# Antibody replacements at an interface with the toxin RelE

The starting design is an antibody Fv directed at the addiction module toxin RelE from Candidatus Sungbacteria. All structures and outcomes here are computed, and none is measured.

Target sequence: MPARKIEWIEYSSKYTRSFRKLPRGIQEKAREREYIFMADAFDPRLKTHKLHGIFQGYWGYSVDNKYRVIFRFLNGSDALFFDIGLHPIYGGSE

Starting design: VH: QVQLQQPGAELVKPGASVKLSCKASGYTFTNNIFHWVKQRPGHGLEWIGEIFLSSGNPNYNEKIQKKATLTADKSSSTAFMQLSSLTSEDSAVYYCAREDGDDDDVVWGAGTTVTVSS VL: DILLTQSPAILSVSPGERVSFSCRASQSVEIDLHWYQQRTNGSPRLLIKYISELESGIPSRFSGSGSGTDFTLSINSVESEDIANYYCQQDAIFTTTFGSGTKLEIK

Backbone model:
């Protein structure tokens, strides 16, 4: 399957606020995973998946076994990062 | 400090279209998110959608009838909203608001009063 | 979609009284609940963000509290300049919504 390349990421203010509160090691891993995401949004390491419920139309990918990015695809090869945080904060939308 | 300039009023006929502008001036950051909000006389605030100035990517409120097309001109720091197929239900004040995507600051324009009249 | 219900629609108080505005969300919005003031013929003005963070330049008589689904804006001593409509707003999900609003009147 061809890679889903992402050429530009828009960041919500919520994402930026949440990112600044992350432990430094998680911030570093988030940046590394973002690089992987831009090369292929469906890289198996990310475990990219659709969300449901109040997050219908959104997607999630894993930063590690606890932290995730909530995002959506935009026009063309762009994406919007909506939030980043611990698994439980996304409730039953998985 | 960001300031938003909106035209004060627009008078349009039913069935026509109008393009509203929202120009940001002053110190601007790299991550500008422009929101549009409708307020009919005697009513509350209704979010129409947002647009990212950097990429021109719009996102719309899917729960309301689509009347708006959002665009942006990065070089002039201006967001636009085109309202189409106007009816009397579209007579309202239309606010733009600029959100700093990096520090949560929000600035509102003074609004444009759109009057749809025969 | 997350509905924000404000009640009552109108609050009438005397100058110097304490007043509280109620906002209830149909689902948890965690901390993503904000309060706006709008005077007659004015633009919306952000008062409080993230439940309780007072915006710069807003008088300290304003405060916010609550959690999850039940939120309160308070003015501890109402002044005549506080005559306005007050709206709660959530951005916990992508589609932002505003509450129905509460109008503050001074007797």
């Amino acid at each position: 399957m061809p890679a889903r390349k992402i050429e530009w990421i828009e960041y919500s203010s919520k994402y930026t606020r949440s990112f600044r509160k992350l432990p430094r090691g998680i911030q570093e891993k988030a940046r590394e995973r973002e690089y992987i995401f831009m090369a292929d949004a469906f890289d198996p390491r990310l475990k990219t998946h659709k969300l449901h419920g109040i997050f219908q139309g959104y997607w999630g990918y894993s930063v590690d076994n606890k932290y995730r990015v909530i995002f959506r695809f935009l026009n063309g090869s762009d994406a919007l990062f909506f939030d980043i945080g611990l698994h439980p904060i996304y409730g039953g939308s998985e | 400090q960001v300031q938003l300039q909106q035209p004060g009023a627009e008078l349009v006929k039913p069935g026509a279209s109008v393009k509203l502008s929202c120009k940001a001036s002053g110190y601007t950051f790299t991550n500008n998110i422009f929101h549009w909000v409708k307020q009919r006389p005697g009513h509350g605030l209704e979010w129409i959608g947002e647009i990212f100035l950097s990429s021109g990517n719009p996102n719309y409120n899917e729960k309301i009838q689509k009347k708006a097309t959002l665009t942006a001109d990065k070089s002039s720091s201006t967001a636009f909203m085109q309202l189409s197929s106007l009816t009397s239900e579209d007579s309202a004040v239309y606010y733009c608001a600029r959100e700093d995507g990096d520090d949560d600051d929000v600035v509102w324009g003074a609004g444009t009063t759109v009057t749809v009249s025969s | 979609d997350i509905l924000l219900t404000q009640s009552p629609a109108i609050l009438s108080v005397s100058p110097g009284e304490r007043v509280s505005f109620s906002c209830r969300a149909s689902q948890s919005v965690e901390i993503d609940l904000h309060w706006y003031q709008q005077r007659t013929n004015g633009s919306p003005r952000l008062l409080i963000k993230y439940i309780s963070e007072l915006e710069s330049g807003i008088p300290s008589r304003f405060s916010g509290s609550g959690s999850g689904t039940d939120f309160t804006l308070s003015i501890n001593s109402v002044e005549s300049e506080d005559i306005a409509n007050y709206y709660c707003q959530q951005d916990a999900i992508f589609t932002t919504t505003f509450g129905s609003g509460t109008k503050l009147e001074i007797k």

Numbering runs sequentially along each chain. HC and LC mark the antibody's heavy and light chains, and unprefixed residues belong to the target.

CDR-H2 lies against the strands bearing E10, L74, D78 and L80. CDR-H3, CDR-L1 and CDR-L2 meet the basic helix containing K14, R17 and R20, while CDR-L3 covers I54, F55, Y58 and F82. Each variant is compared with its parent, the best design up to that point.

## HC N31W + HC D104S

HC N31 in CDR-H1 grazes Y11, and HC D104 in CDR-H3 forms a salt bridge with R17. The variant ranks far lower and has no reliable placement. One replacement adds bulk and the other removes charge, but their effects cannot be separated here.

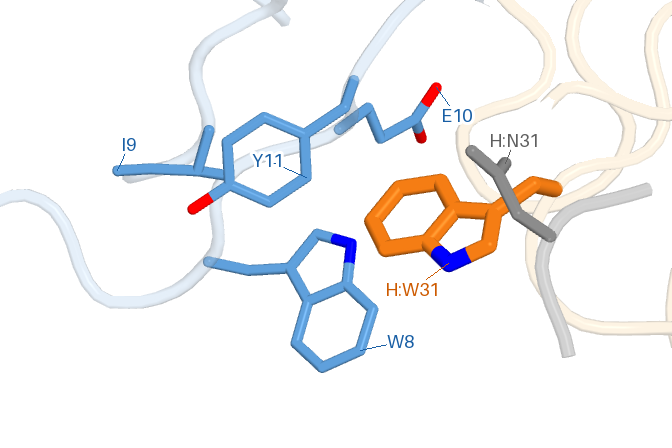
HC N31W beside target E10 and Y11, with the old side chain gray, the new one orange and target residues blue. Here and below, any dashes link polar atoms that lie close in one sampled model; the text counts only contacts that most of the models share.

## HC N57G + HC P58E

In CDR-H2, HC N57 rests on L74 and hydrogen-bonds to D78, while HC P58 brushes N75. Predicted binding is much weaker, with no settled pose. Losing the amide contacts or the proline's rigidity could be responsible.

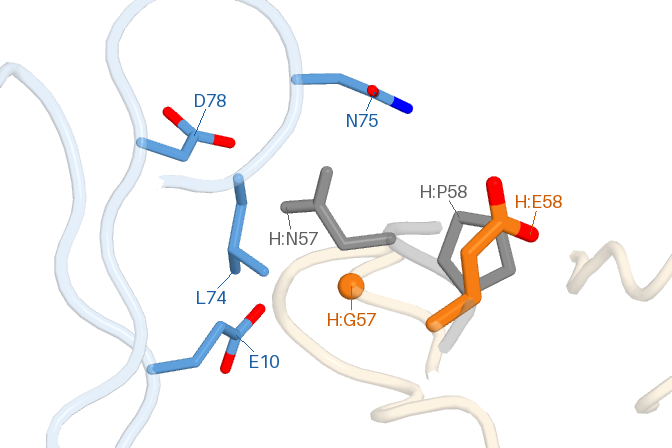
HC N57G + HC P58E, overlaid on the parent's pose, near target L74, N75 and D78.

## HC S55P + LC E30Q

HC S55 in CDR-H2 hydrogen-bonds to E10 through both backbone and side chain, whereas LC E30 in CDR-L1 only skims I89. This pair scores far below the parent and cannot be placed confidently. Proline has neither a hydroxyl nor a backbone NH to offer a carboxylate, a plausible but unisolated cause.

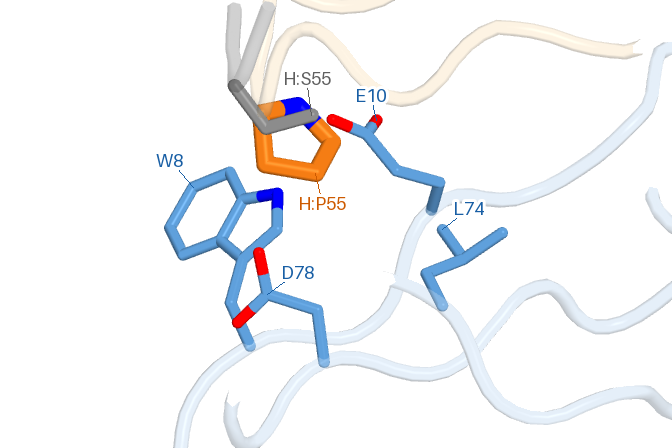
HC S55P, overlaid on the parent's pose, near target W8 and E10.

## HC N31V

Valine replaces the asparagine that lightly contacts Y11. The modelled interface deteriorates sharply, leaving no dependable pose. So faint a contact does not explain this, though both hydrophobic substitutes failing suggests that the loop may need its polar asparagine.

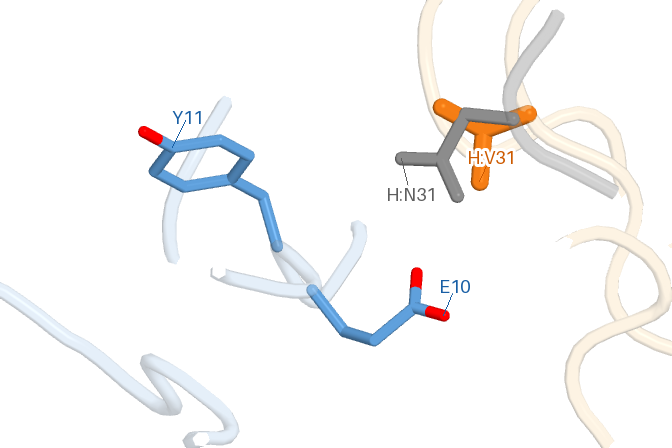
HC N31V beside target E10 and Y11.

## LC F94L

LC F94 in CDR-L3 lies against Y58, L80 and F82, and its backbone hydrogen-bonds to Y58. The variant ranks higher and becomes the parent. Leucine contacts Y58 and R72, without the former hydrogen bond or packing on L80 and F82. K14 also loses its packing with LC D32 and its hydrogen bond to the LC A92 backbone. A smaller hydrophobe may fit more easily, but the contacts do not account for the gain.

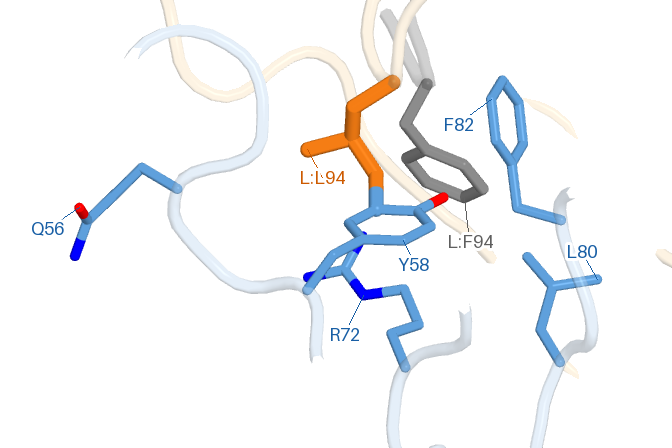
LC F94L among target Y58, R72, L80 and F82.

## HC S55H + LC A92Y

HC S55 hydrogen-bonds to E10, and LC A92 in CDR-L3 sits at the fringe of K14, F55 and F82. Together the replacements are expected to hurt badly, and the pose becomes uncertain. Each puts a ring in place of a small side chain, so either site may be crowded.

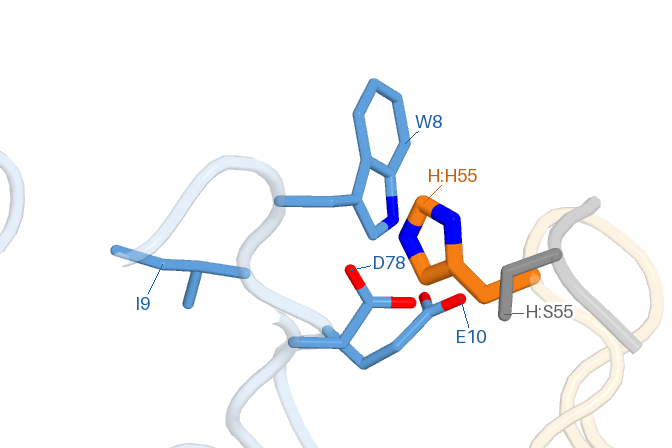
HC S55H, overlaid on the parent's pose, near target W8 and E10.

## HC G101Y

HC G101 in CDR-H3 makes glancing contact with S12, S13 and T16. With tyrosine, the design ranks much lower and finds no convincing placement. The loop may need glycine's flexibility, or lack room for a ring beside the helix.

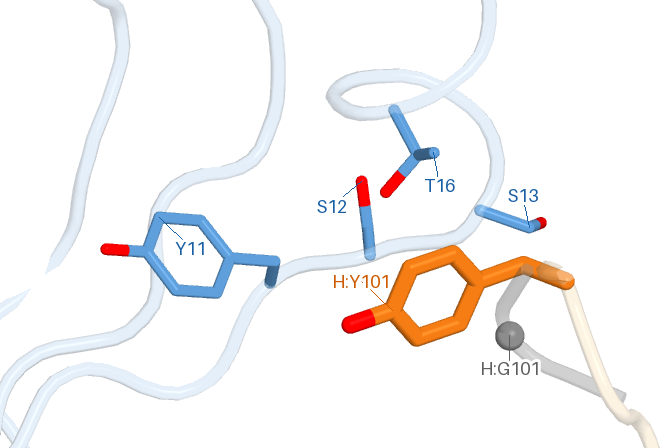
HC G101Y, overlaid on the parent's pose, near target S12, S13 and T16.

## HC N59D

HC N59 in CDR-H2 is marginally in contact with R72, L74 and L80. Predicted binding is far weaker, and the pose is unresolved. Since the shape hardly changes, the cost may come from putting a charge beside two leucines, even with an arginine nearby.

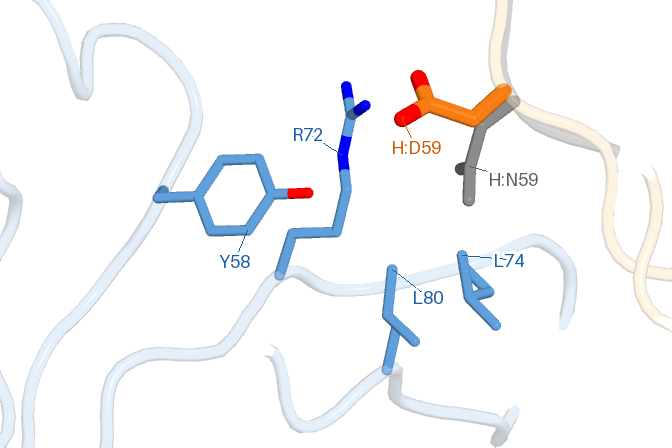
HC N59D, overlaid on the parent's pose, near target R72, L74 and L80.

## HC N57S + LC I93S

HC N57 spans L74 and D78, while LC I93 in CDR-L3 nestles against I54 and F55. The variant scores well below the parent, without a trustworthy pose. Serine may be too short for either role, although neither replacement is isolated.

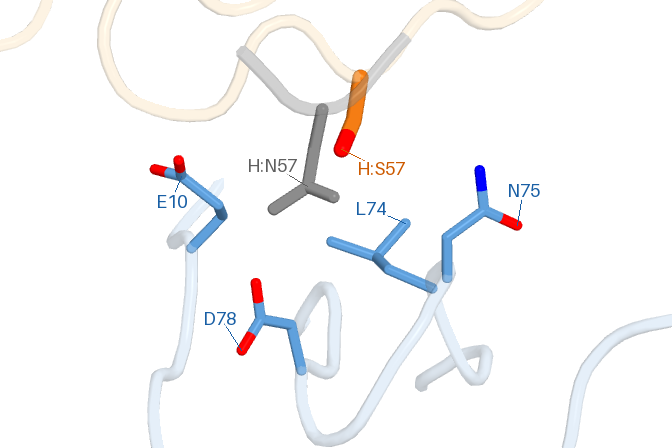
HC N57S beside target L74, N75 and D78.

## HC S55Y

Tyrosine replaces the serine hydrogen-bonded to E10. The modelled interface deteriorates severely, and no clear pose emerges. Tyrosine keeps a hydroxyl but holds it much farther out, which suggests that serine's compact geometry matters.

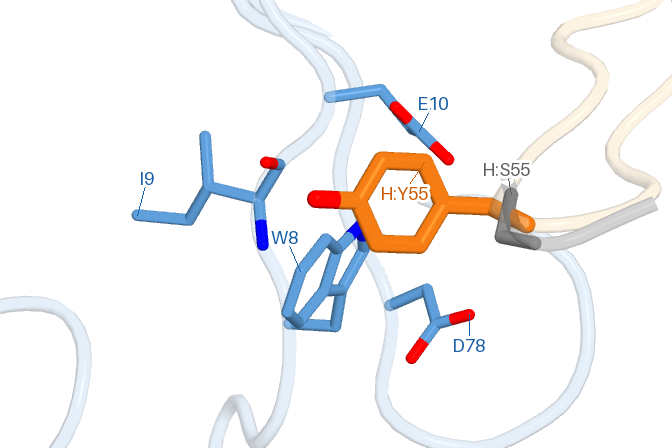
HC S55Y, overlaid on the parent's pose, near target W8 and E10.

## HC S55R + LC D32S

HC S55 bonds to E10, and LC D32 in CDR-L1 forms a salt bridge with K14. The combination ranks far lower and leaves the placement in doubt. Arginine complements E10 in charge but may be too long, and serine cannot replace the lysine's acidic partner. Either could explain the result.

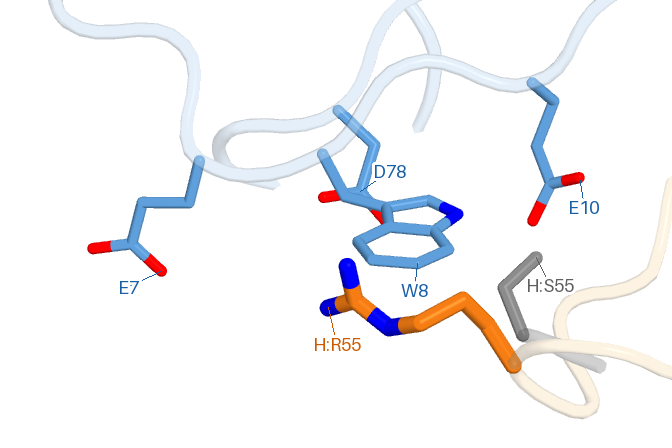
HC S55R beside target E7, W8 and E10.

## LC I93Q

LC I93 supplies hydrophobic contact with I54 and F55. Predicted binding is much weaker with glutamine. The new residue only brushes I54 and F82, while LC Q27 loses its packing on I54 and LC L94 on R72. A polar amide probably suits this nonpolar patch poorly, consistent with the earlier serine variant.

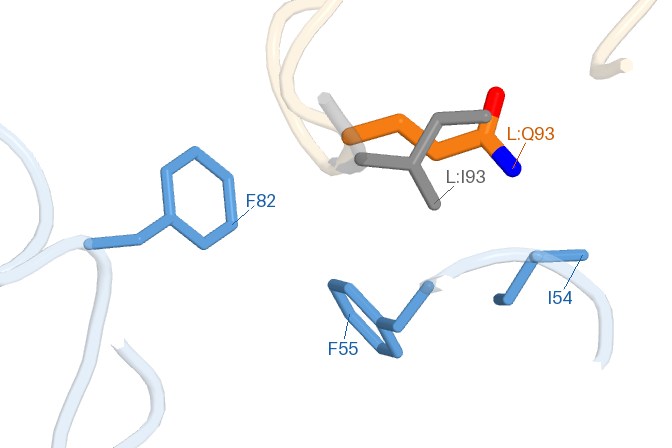
LC I93Q near target I54, F55 and F82.

## LC E30D + LC I31Q

In the parent's CDR-L1, LC E30 leans on I89 and LC I31 grazes K21. The variant scores above the parent and takes its place. Neither new residue keeps a steady target contact, so the benefit may lie in loop shape or solvent exposure, and cannot be assigned to either alone.

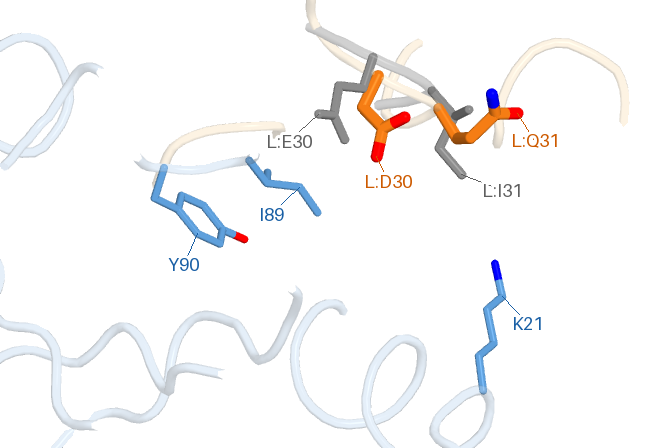
LC E30D + LC I31Q near target K21, I89 and Y90.

## HC D104G

HC D104 pairs with R17 in a salt bridge. Its replacement is expected to help and is carried forward. Glycine merely skims S13, but LC D32 packing and the LC A92 backbone hydrogen bond return at K14. Added flexibility may let the Fv settle against the helix. The salt bridge appears dispensable, so its loss alone is unlikely to explain the earlier HC N31W + HC D104S result.

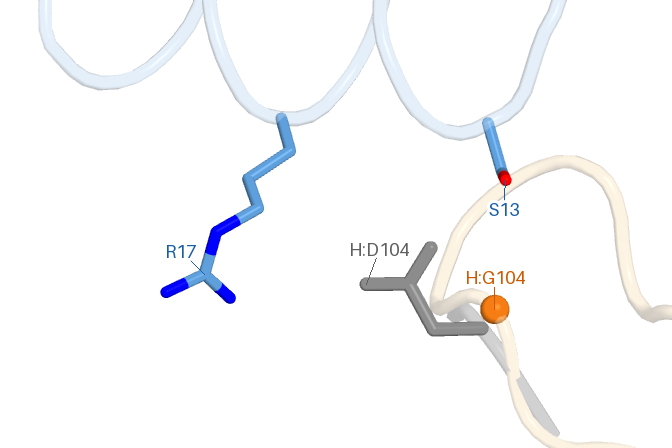
HC D104G beside target S13 and R17.

## HC S54G

HC S54 in CDR-H2 hydrogen-bonds to E10. This variant ranks lower, and the parent is retained. Glycine makes no lasting target contact, so the missing hydroxyl is the likely cost.

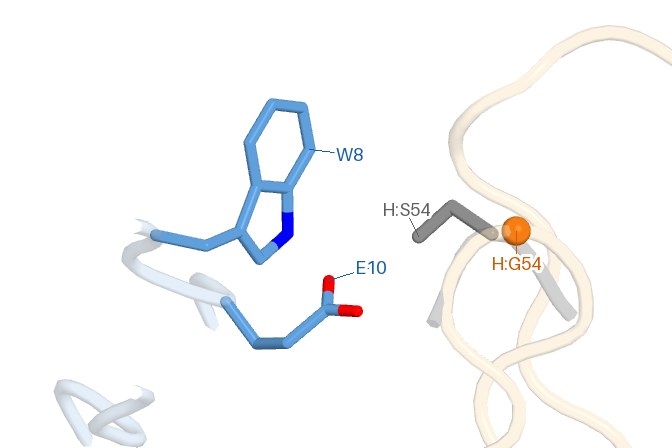
HC S54G near target W8 and E10.

## The resulting design and what the target favors

The best design carries LC F94L + LC E30D + LC I31Q + HC D104G. It ranks far above the start, though its predicted interface is only moderately confident.

Final design: VH: QVQLQQPGAELVKPGASVKLSCKASGYTFTNNIFHWVKQRPGHGLEWIGEIFLSSGNPNYNEKIQKKATLTADKSSSTAFMQLSSLTSEDSAVYYCAREDGDDGDVVWGAGTTVTVSS VL: DILLTQSPAILSVSPGERVSFSCRASQSVDQDLHWYQQRTNGSPRLLIKYISELESGIPSRFSGSGSGTDFTLSINSVESEDIANYYCQQDAILTTTFGSGTKLEIK

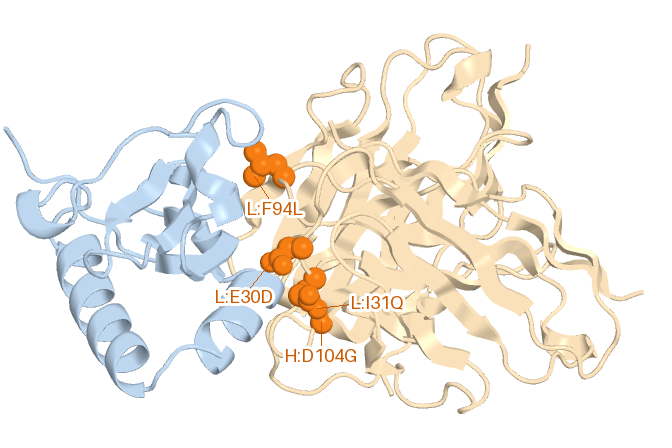
The whole final complex, with the target pale blue, the binder pale orange and side chains that differ from the start as orange spheres.

On the target's strands, the predictions favor small hydroxyl side chains at HC S54 and HC S55 for E10, with HC F52 against E10 and L80. HC N57 spans L74 and D78, though it was never replaced alone, and framework HC E62 pairs with R72. In CDR-L3 they favor aliphatic residues: LC I93 for I54 and F55, and LC L94 for Y58.

Along the helix, the model retains acids at LC D32 for K14, LC E53 for R17 and HC E99 for S13. LC Y50 rests on R17, and the backbones of LC A92 and HC D102 bond to K14 and R20. Glycine is preferred to aspartate at HC 104, so an extra salt bridge is not always a gain.

The predictions argue against bulk at HC 55 and HC 101, hydrophobes at HC 31, a negative charge at HC 59 and polar residues at LC 93.